# Mutational analysis of a minibinder against a bacterial antibiotic biosynthesis monooxygenase

The target is a bacterial antibiotic biosynthesis monooxygenase.

Target sequence: MAELSNVAYFTAKPGRSKKLGDELLRLVAPSRKEAGCLRYEIHQSNDVPDVWMVLENWRYASDFKLHMSTDYVRAFMVKVPDLCVEDVEICGYRQRSPQA

Starting binder sequence: GPRPLTRGEEERDRALYRRLYPQLRRLFNKFPKFMQIMLDGALERQRVLDAKIARASGAELERLERQSRLNQQYLRLYARWRRDARREAARRR

Modelled complex:
């Protein structure tokens, strides 16, 4: 059961959507190997293809903080100014529906 | 407490800082929320490292201290940028 579910939105600069998607996809395998990661998925908006969404489930909020300290997330961060038009939008949630 | 870095480790750490800071500075200017999240991550990693270091010895202690020094360099970069950004915001008002 995840204590934290995050929904994070990144909006690519014009012409940069594929590159942003490629960089986000590089985060998937290493993130899923983190002990506290219960879900890590990359989604692209159908209506606005420049918009990408990351769906994350973390055992504890501290696991998300540790995720943000990893070498691969730090490497992604330095590319964001060249790829994205605006700051990230991240909102945290707590799942209320029972585990399937 | 943490062990001093070797000369080689210090040179690698300094090179990393010089390479990363120009790019991180650009991020701060447009992405303050993302940067705050990165800072919170580095703070949490430091708390975890400090707790492990307090109980470690030998080769494990040396490994943890190297990790702590690298993480502290990220903390210093983030703190420096936050200070610079606040000064710029104050001057624009």

All structures and effects on binding described here are computational predictions, not measurements.

## Helix 3 and the surface around target Val80

The first round tests Arg66Ala in the binder's third helix, where the arginine has no lasting contact with the target. The mutation is predicted to be beneficial and becomes the reference, the design against which the next mutation is compared. Alanine makes no contact either, but binder Gln23 and Arg26 gain hydrogen bonds to target Asp82 and the Pro81 backbone. Binder Arg45 also leaves the like-charged target Arg74 and meets Leu66, suggesting an indirect benefit.

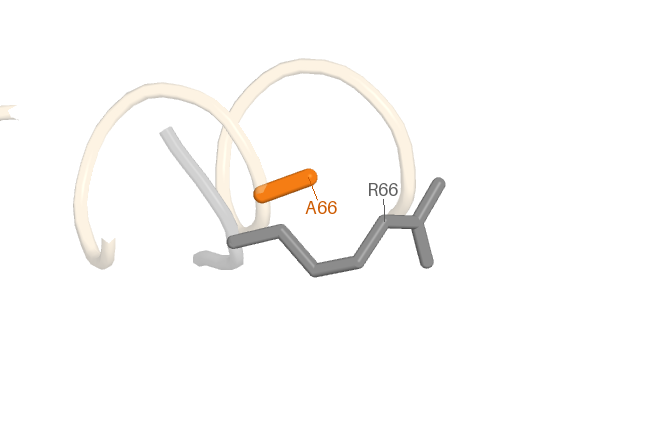
Arg66Ala, with no target residue near enough to draw; close-ups show the old side chain in gray, the new in orange and target residues in blue. Throughout, dashed lines are the polar contacts of just the one model drawn; the text counts only contacts that most of the models share.

Phe34Glu replaces a helix 2 ring that lies against target Phe10, Met77, Val80 and neighboring hydrophobic residues. A large loss is predicted, and the variant cannot be placed on the target with confidence. Burying a carboxylate among nonpolar side chains probably costs hydration without restoring the ring's packing.

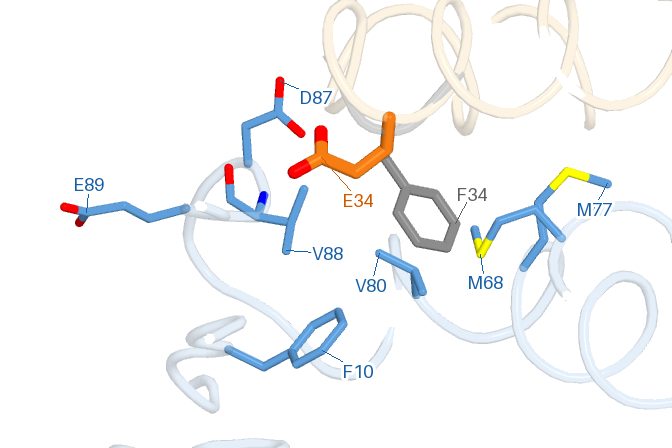
Phe34Glu laid onto the earlier design's pose, with target Phe10, Met68, Met77, Val80 and Val88.

## Helix 1 and target Val78 to Asp87

Arg26Lys changes a binder residue that rests on target Pro81, hydrogen bonds to its backbone and forms a salt bridge with Asp82, while lying near the positive Lys13. The mutation is predicted to be neutral and is not kept. Lysine retains only the Pro81 packing, so the lost polar bonds may be offset by relief from repulsion.

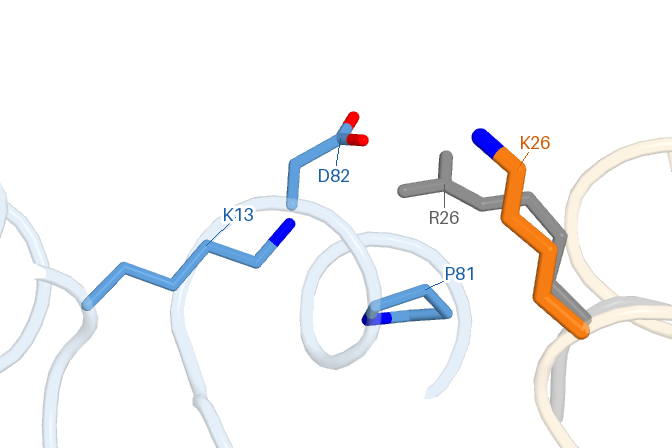
Arg26Lys with target Lys13, Pro81 and Asp82.

Gln23Asn shortens a binder side chain that touches target Val78 and hydrogen bonds to its backbone and to Asp82. The prediction is essentially unchanged, and glutamine stays. Asparagine preserves these interactions, suggesting that either amide can reach them, although binder Phe31 shifts toward target Val88.

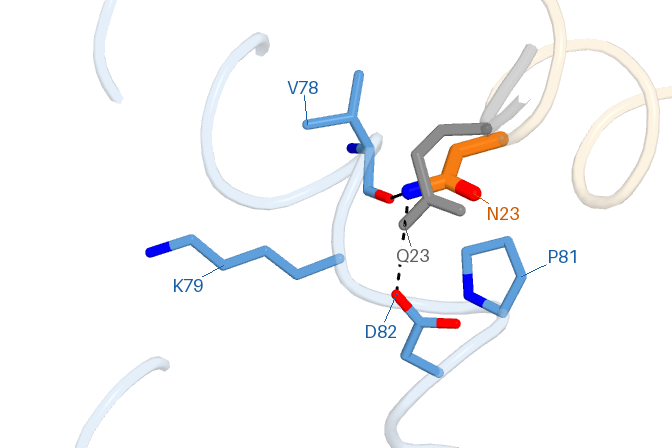
Gln23Asn with target Val78, Lys79, Pro81 and Asp82.

Lys30Pro falls at the end of helix 1, where the lysine only grazes target Asp87. The variant comes out behind in the prediction. Proline has no persistent target contact, and binder Phe34, Met35 and Arg45 lose packing against target Phe10, Met77 and Leu66, respectively. Its rigid backbone and missing amide hydrogen may distort the approach to helix 2.

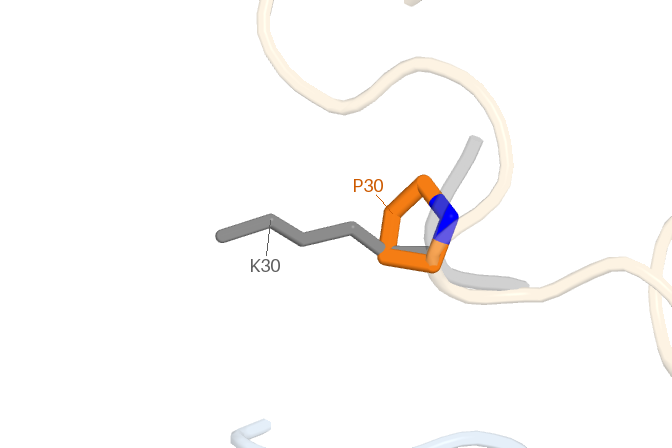
Lys30Pro, with no target residue within drawing range.

## Helices 2 and 3 and target Leu66 to Met77

Arg45Lys alters a helix 2 residue that packs against target Leu66 and Ser69, hydrogen bonding to the backbone of the former and to the latter. It is predicted to stabilize the complex, and the reference now carries Lys45 alongside Ala66. Lysine keeps only the Ser69 packing, while binder Phe34 reaches target Ile90 and binder Asp40 meets target Lys65. The slimmer side chain may let the helix settle better, despite lost hydrogen bonds here and on helix 1.

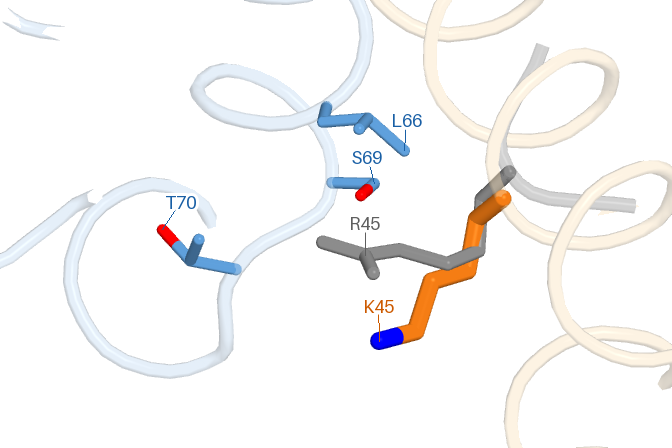
Arg45Lys with target Leu66, Ser69 and Thr70.

Met38Leu introduces branching where the binder's methionine lies against target Arg74 and Met77. The mutation is predicted to be strongly deleterious. Leucine keeps Met77 but trades Arg74 for Met68, and the newly acquired contacts with target Ile90 and Lys65 disappear. A shift in the seating of helix 2 could contribute in this background, though the contacts hardly explain so large a loss.

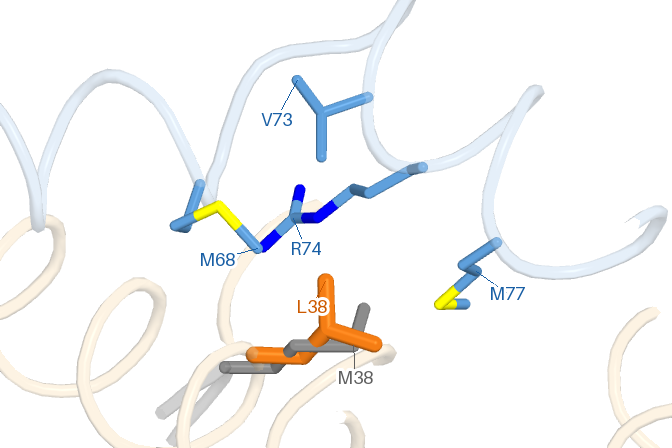
Met38Leu with target Met68, Val73, Arg74 and Met77.

Gln73Met changes a helix 3 residue that has no steady partner on the target. The result is a predicted gain, and Met73 joins the reference. Methionine likewise stays clear of the target, so the contacts offer no explanation; better packing within the binder is one possibility.

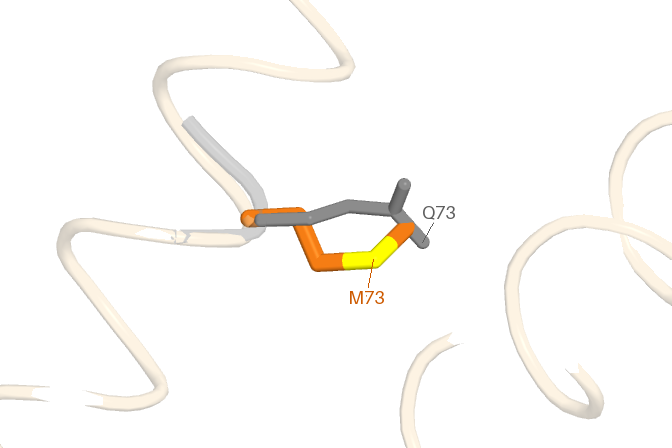
Gln73Met, with no target residue close enough to show.

Met38Trp places an indole at the binder position facing target Arg74 and Met77. It is predicted to destabilize the complex. Tryptophan touches the same partners, but neighboring binder Ile37 loses target Phe64. The bulky ring may displace the helix enough to outweigh packing gained elsewhere.

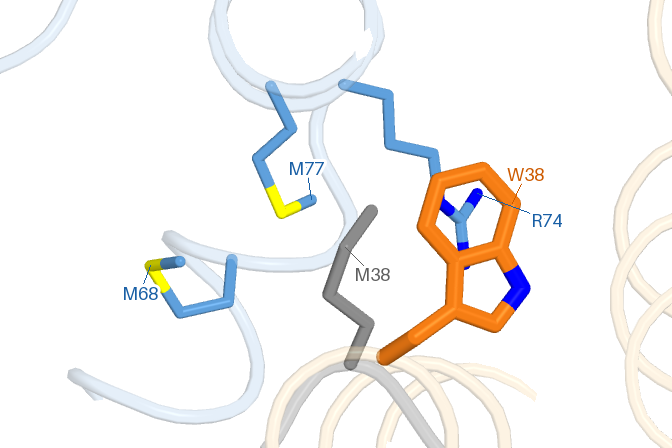
Met38Trp with target Met68, Arg74 and Met77.

Lys45Val shortens a binder side chain that, in the current reference, spans target Leu66 and Ser69. A loss is predicted. Valine touches only Leu66, and although the binder backbone at Gly41 and Ala42 now hydrogen bonds to target Ser69, binder Asp40 and Val48 lose their packing on target Lys65 and Leu66. Valine's short reach and poor helix propensity are both plausible causes.

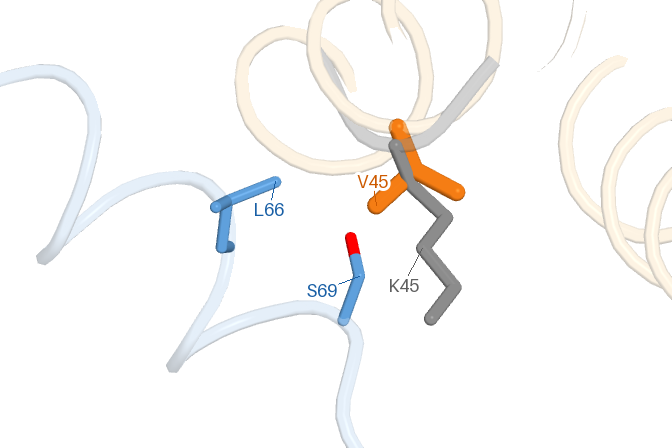
Lys45Val with target Leu66 and Ser69.

Met38Leu is tested again, now with binder Met73 present and with Met38 still resting on target Arg74 and Met77. This time it is predicted to be neutral, and methionine is retained. Leucine again exchanges Arg74 for Met68, but the surrounding contacts hold. Its cost therefore seems to depend on the background, or on variability in the prediction.

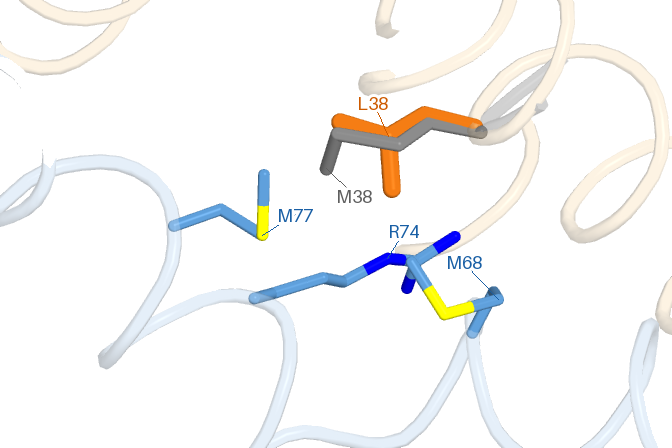
Met38Leu with target Met68, Arg74 and Met77.

## The turn between helices 1 and 2

Phe31Lys replaces a binder loop residue whose ring covers target Val80, Pro81, Val85, Glu86 and Val88. The mutation is predicted to be deleterious. Lysine hydrogen bonds to the Glu86 backbone and lies along Asp87 and Val88, but gives up Val80, Pro81 and Val85. Even beside acidic residues, a positive charge apparently cannot replace this hydrophobic coverage.

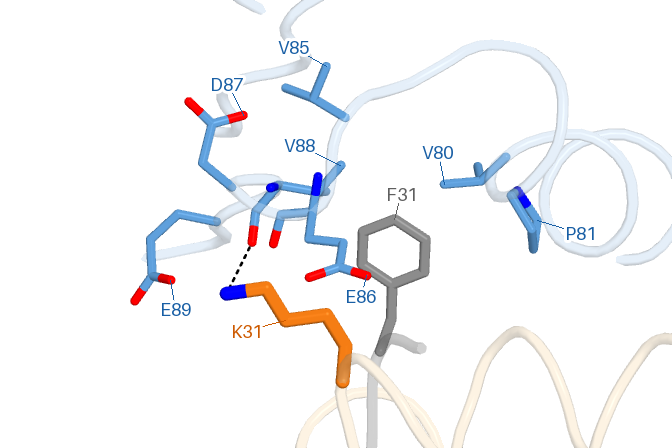
Phe31Lys with target Val80, Pro81, Val85, Glu86, Asp87 and Val88.

Lys30Arg exchanges one basic residue for another at a binder position now close to target Lys13. No appreciable change is predicted, and lysine remains. Arginine sits near the same like charge and presumably suits the helix about as well.

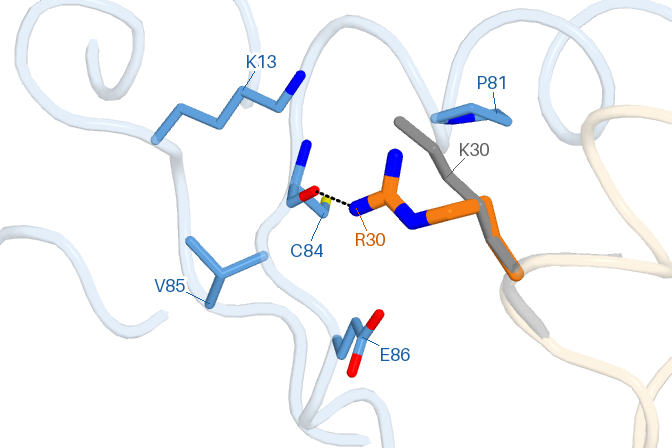
Lys30Arg with target Lys13, Pro81, Cys84, Val85 and Glu86.

## Around target Ser69, Asp71 and Arg74

Tyr74Phe removes the hydroxyl from a binder ring that lies against target Arg74. The variant comes out behind in the prediction. Phenylalanine keeps that packing, so the contacts do not account for the difference. The hydroxyl may help by making the ring a better partner for the cation or by favoring a partly exposed location.

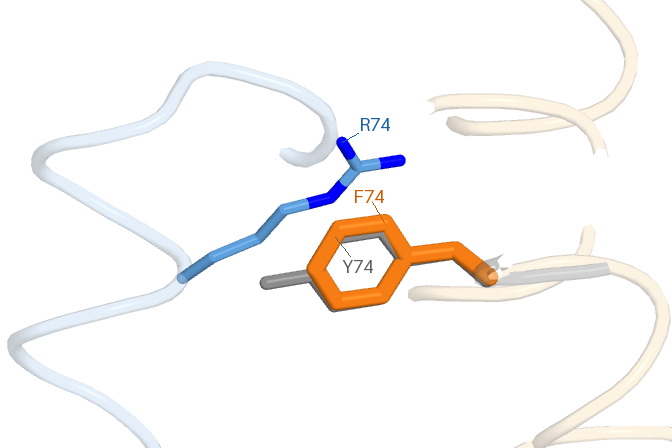
Binder Tyr74Phe with target Arg74.

Leu70Ala trims a helix 3 side chain that only brushes target Asp71. The predicted loss is large. Alanine has no steady target contact, while farther away binder Gln23 loses target Val78 and binder Phe31 slides from target Val85 and Val88 toward Cys84 and Asp87. Leucine may support the arrangement of the binder's helices, a role that its slight target contact would not reveal.

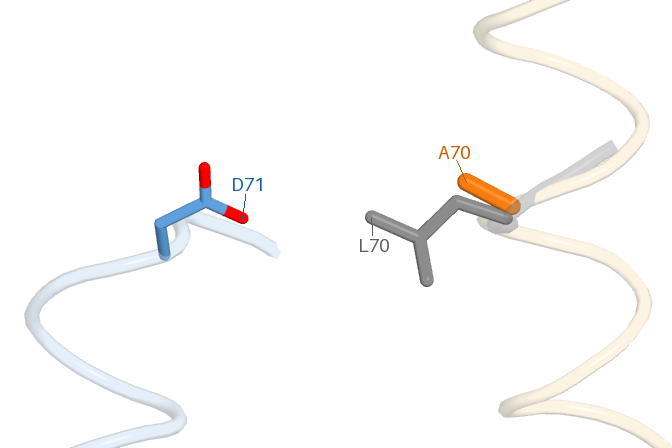
Leu70Ala with target Asp71.

Gly41Leu adds a side chain where helix 2 makes glancing contact with target Lys65 and Ser69. It is predicted to destabilize the complex severely, and no reliable binding arrangement emerges. Glycine probably lets the two helices approach closely, leaving no room for leucine.

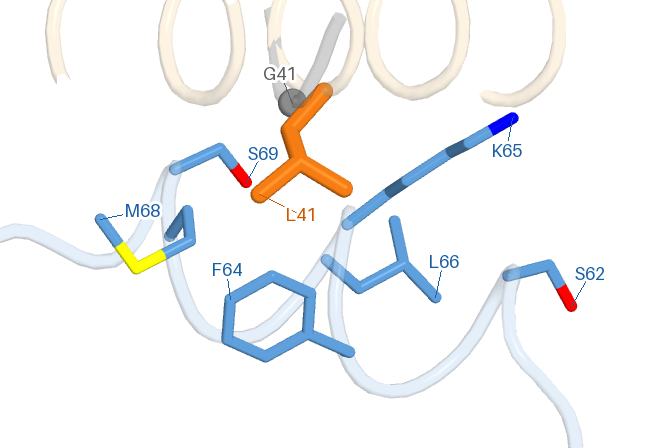
Gly41Leu laid onto the earlier design's pose, with target Phe64, Lys65, Leu66, Met68 and Ser69.

Tyr74Arg substitutes a basic side chain for the binder ring resting on target Arg74. The mutation is predicted to be deleterious. The new arginine still packs there but pairs like charges, and binder Asn71 loses its hydrogen bond to target Arg74. Repulsion probably adds to the cost of losing tyrosine's ring and hydroxyl.

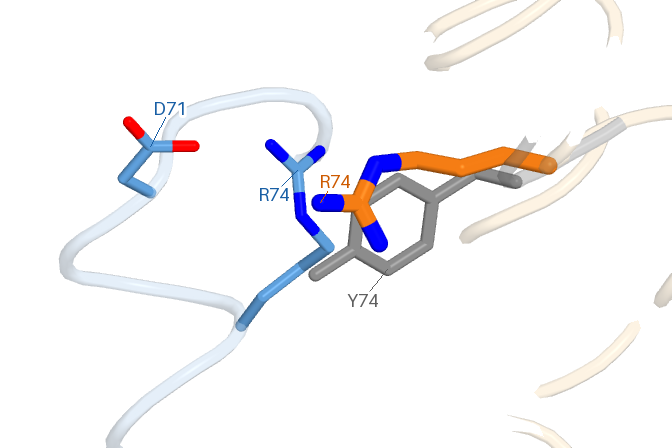
Binder Tyr74Arg with target Asp71 and Arg74.

## The resulting design and the target's preferences

The best design combines Arg66Ala, Arg45Lys and Gln73Met. It comes out far ahead of the starting binder in the prediction, with a confidently modelled interface.

Final binder sequence: GPRPLTRGEEERDRALYRRLYPQLRRLFNKFPKFMQIMLDGALEKQRVLDAKIARASGAELERLEAQSRLNQMYLRLYARWRRDARREAARRR

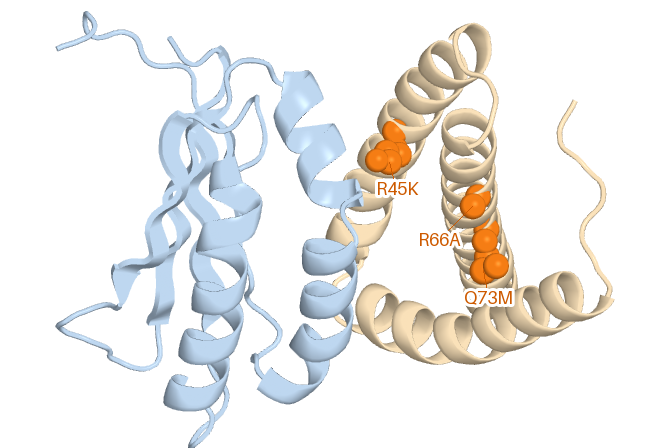
The final complex, with the target in pale blue, the binder in pale orange and side chains that differ from the start as orange spheres.

The predictions favor hydrophobic coverage of target Met77, Val80, Pro81 and Val88, supplied by binder Phe31 and Phe34 together with the unvaried Leu27. Along helix 2, they favor glycine at binder position 41, flexible methionine at 38, and lysine over arginine or valine at 45, facing target Leu66 and Ser69. Target Arg74 is best matched by tyrosine at binder position 74, with binder Asn71 providing a hydrogen bond.

The polar edge is more tolerant, accepting either amide at binder position 23 and either lysine or arginine at 26 and 30. Residues with little or no target contact also matter, since Ala66, Met73 and Leu70 are all preferred in the binder. The predictions argue against charge at binder positions 31 and 34, a cation facing target Arg74, proline at 30, a bulky ring at 38, trimming Leu70, and a large side chain in place of Gly41.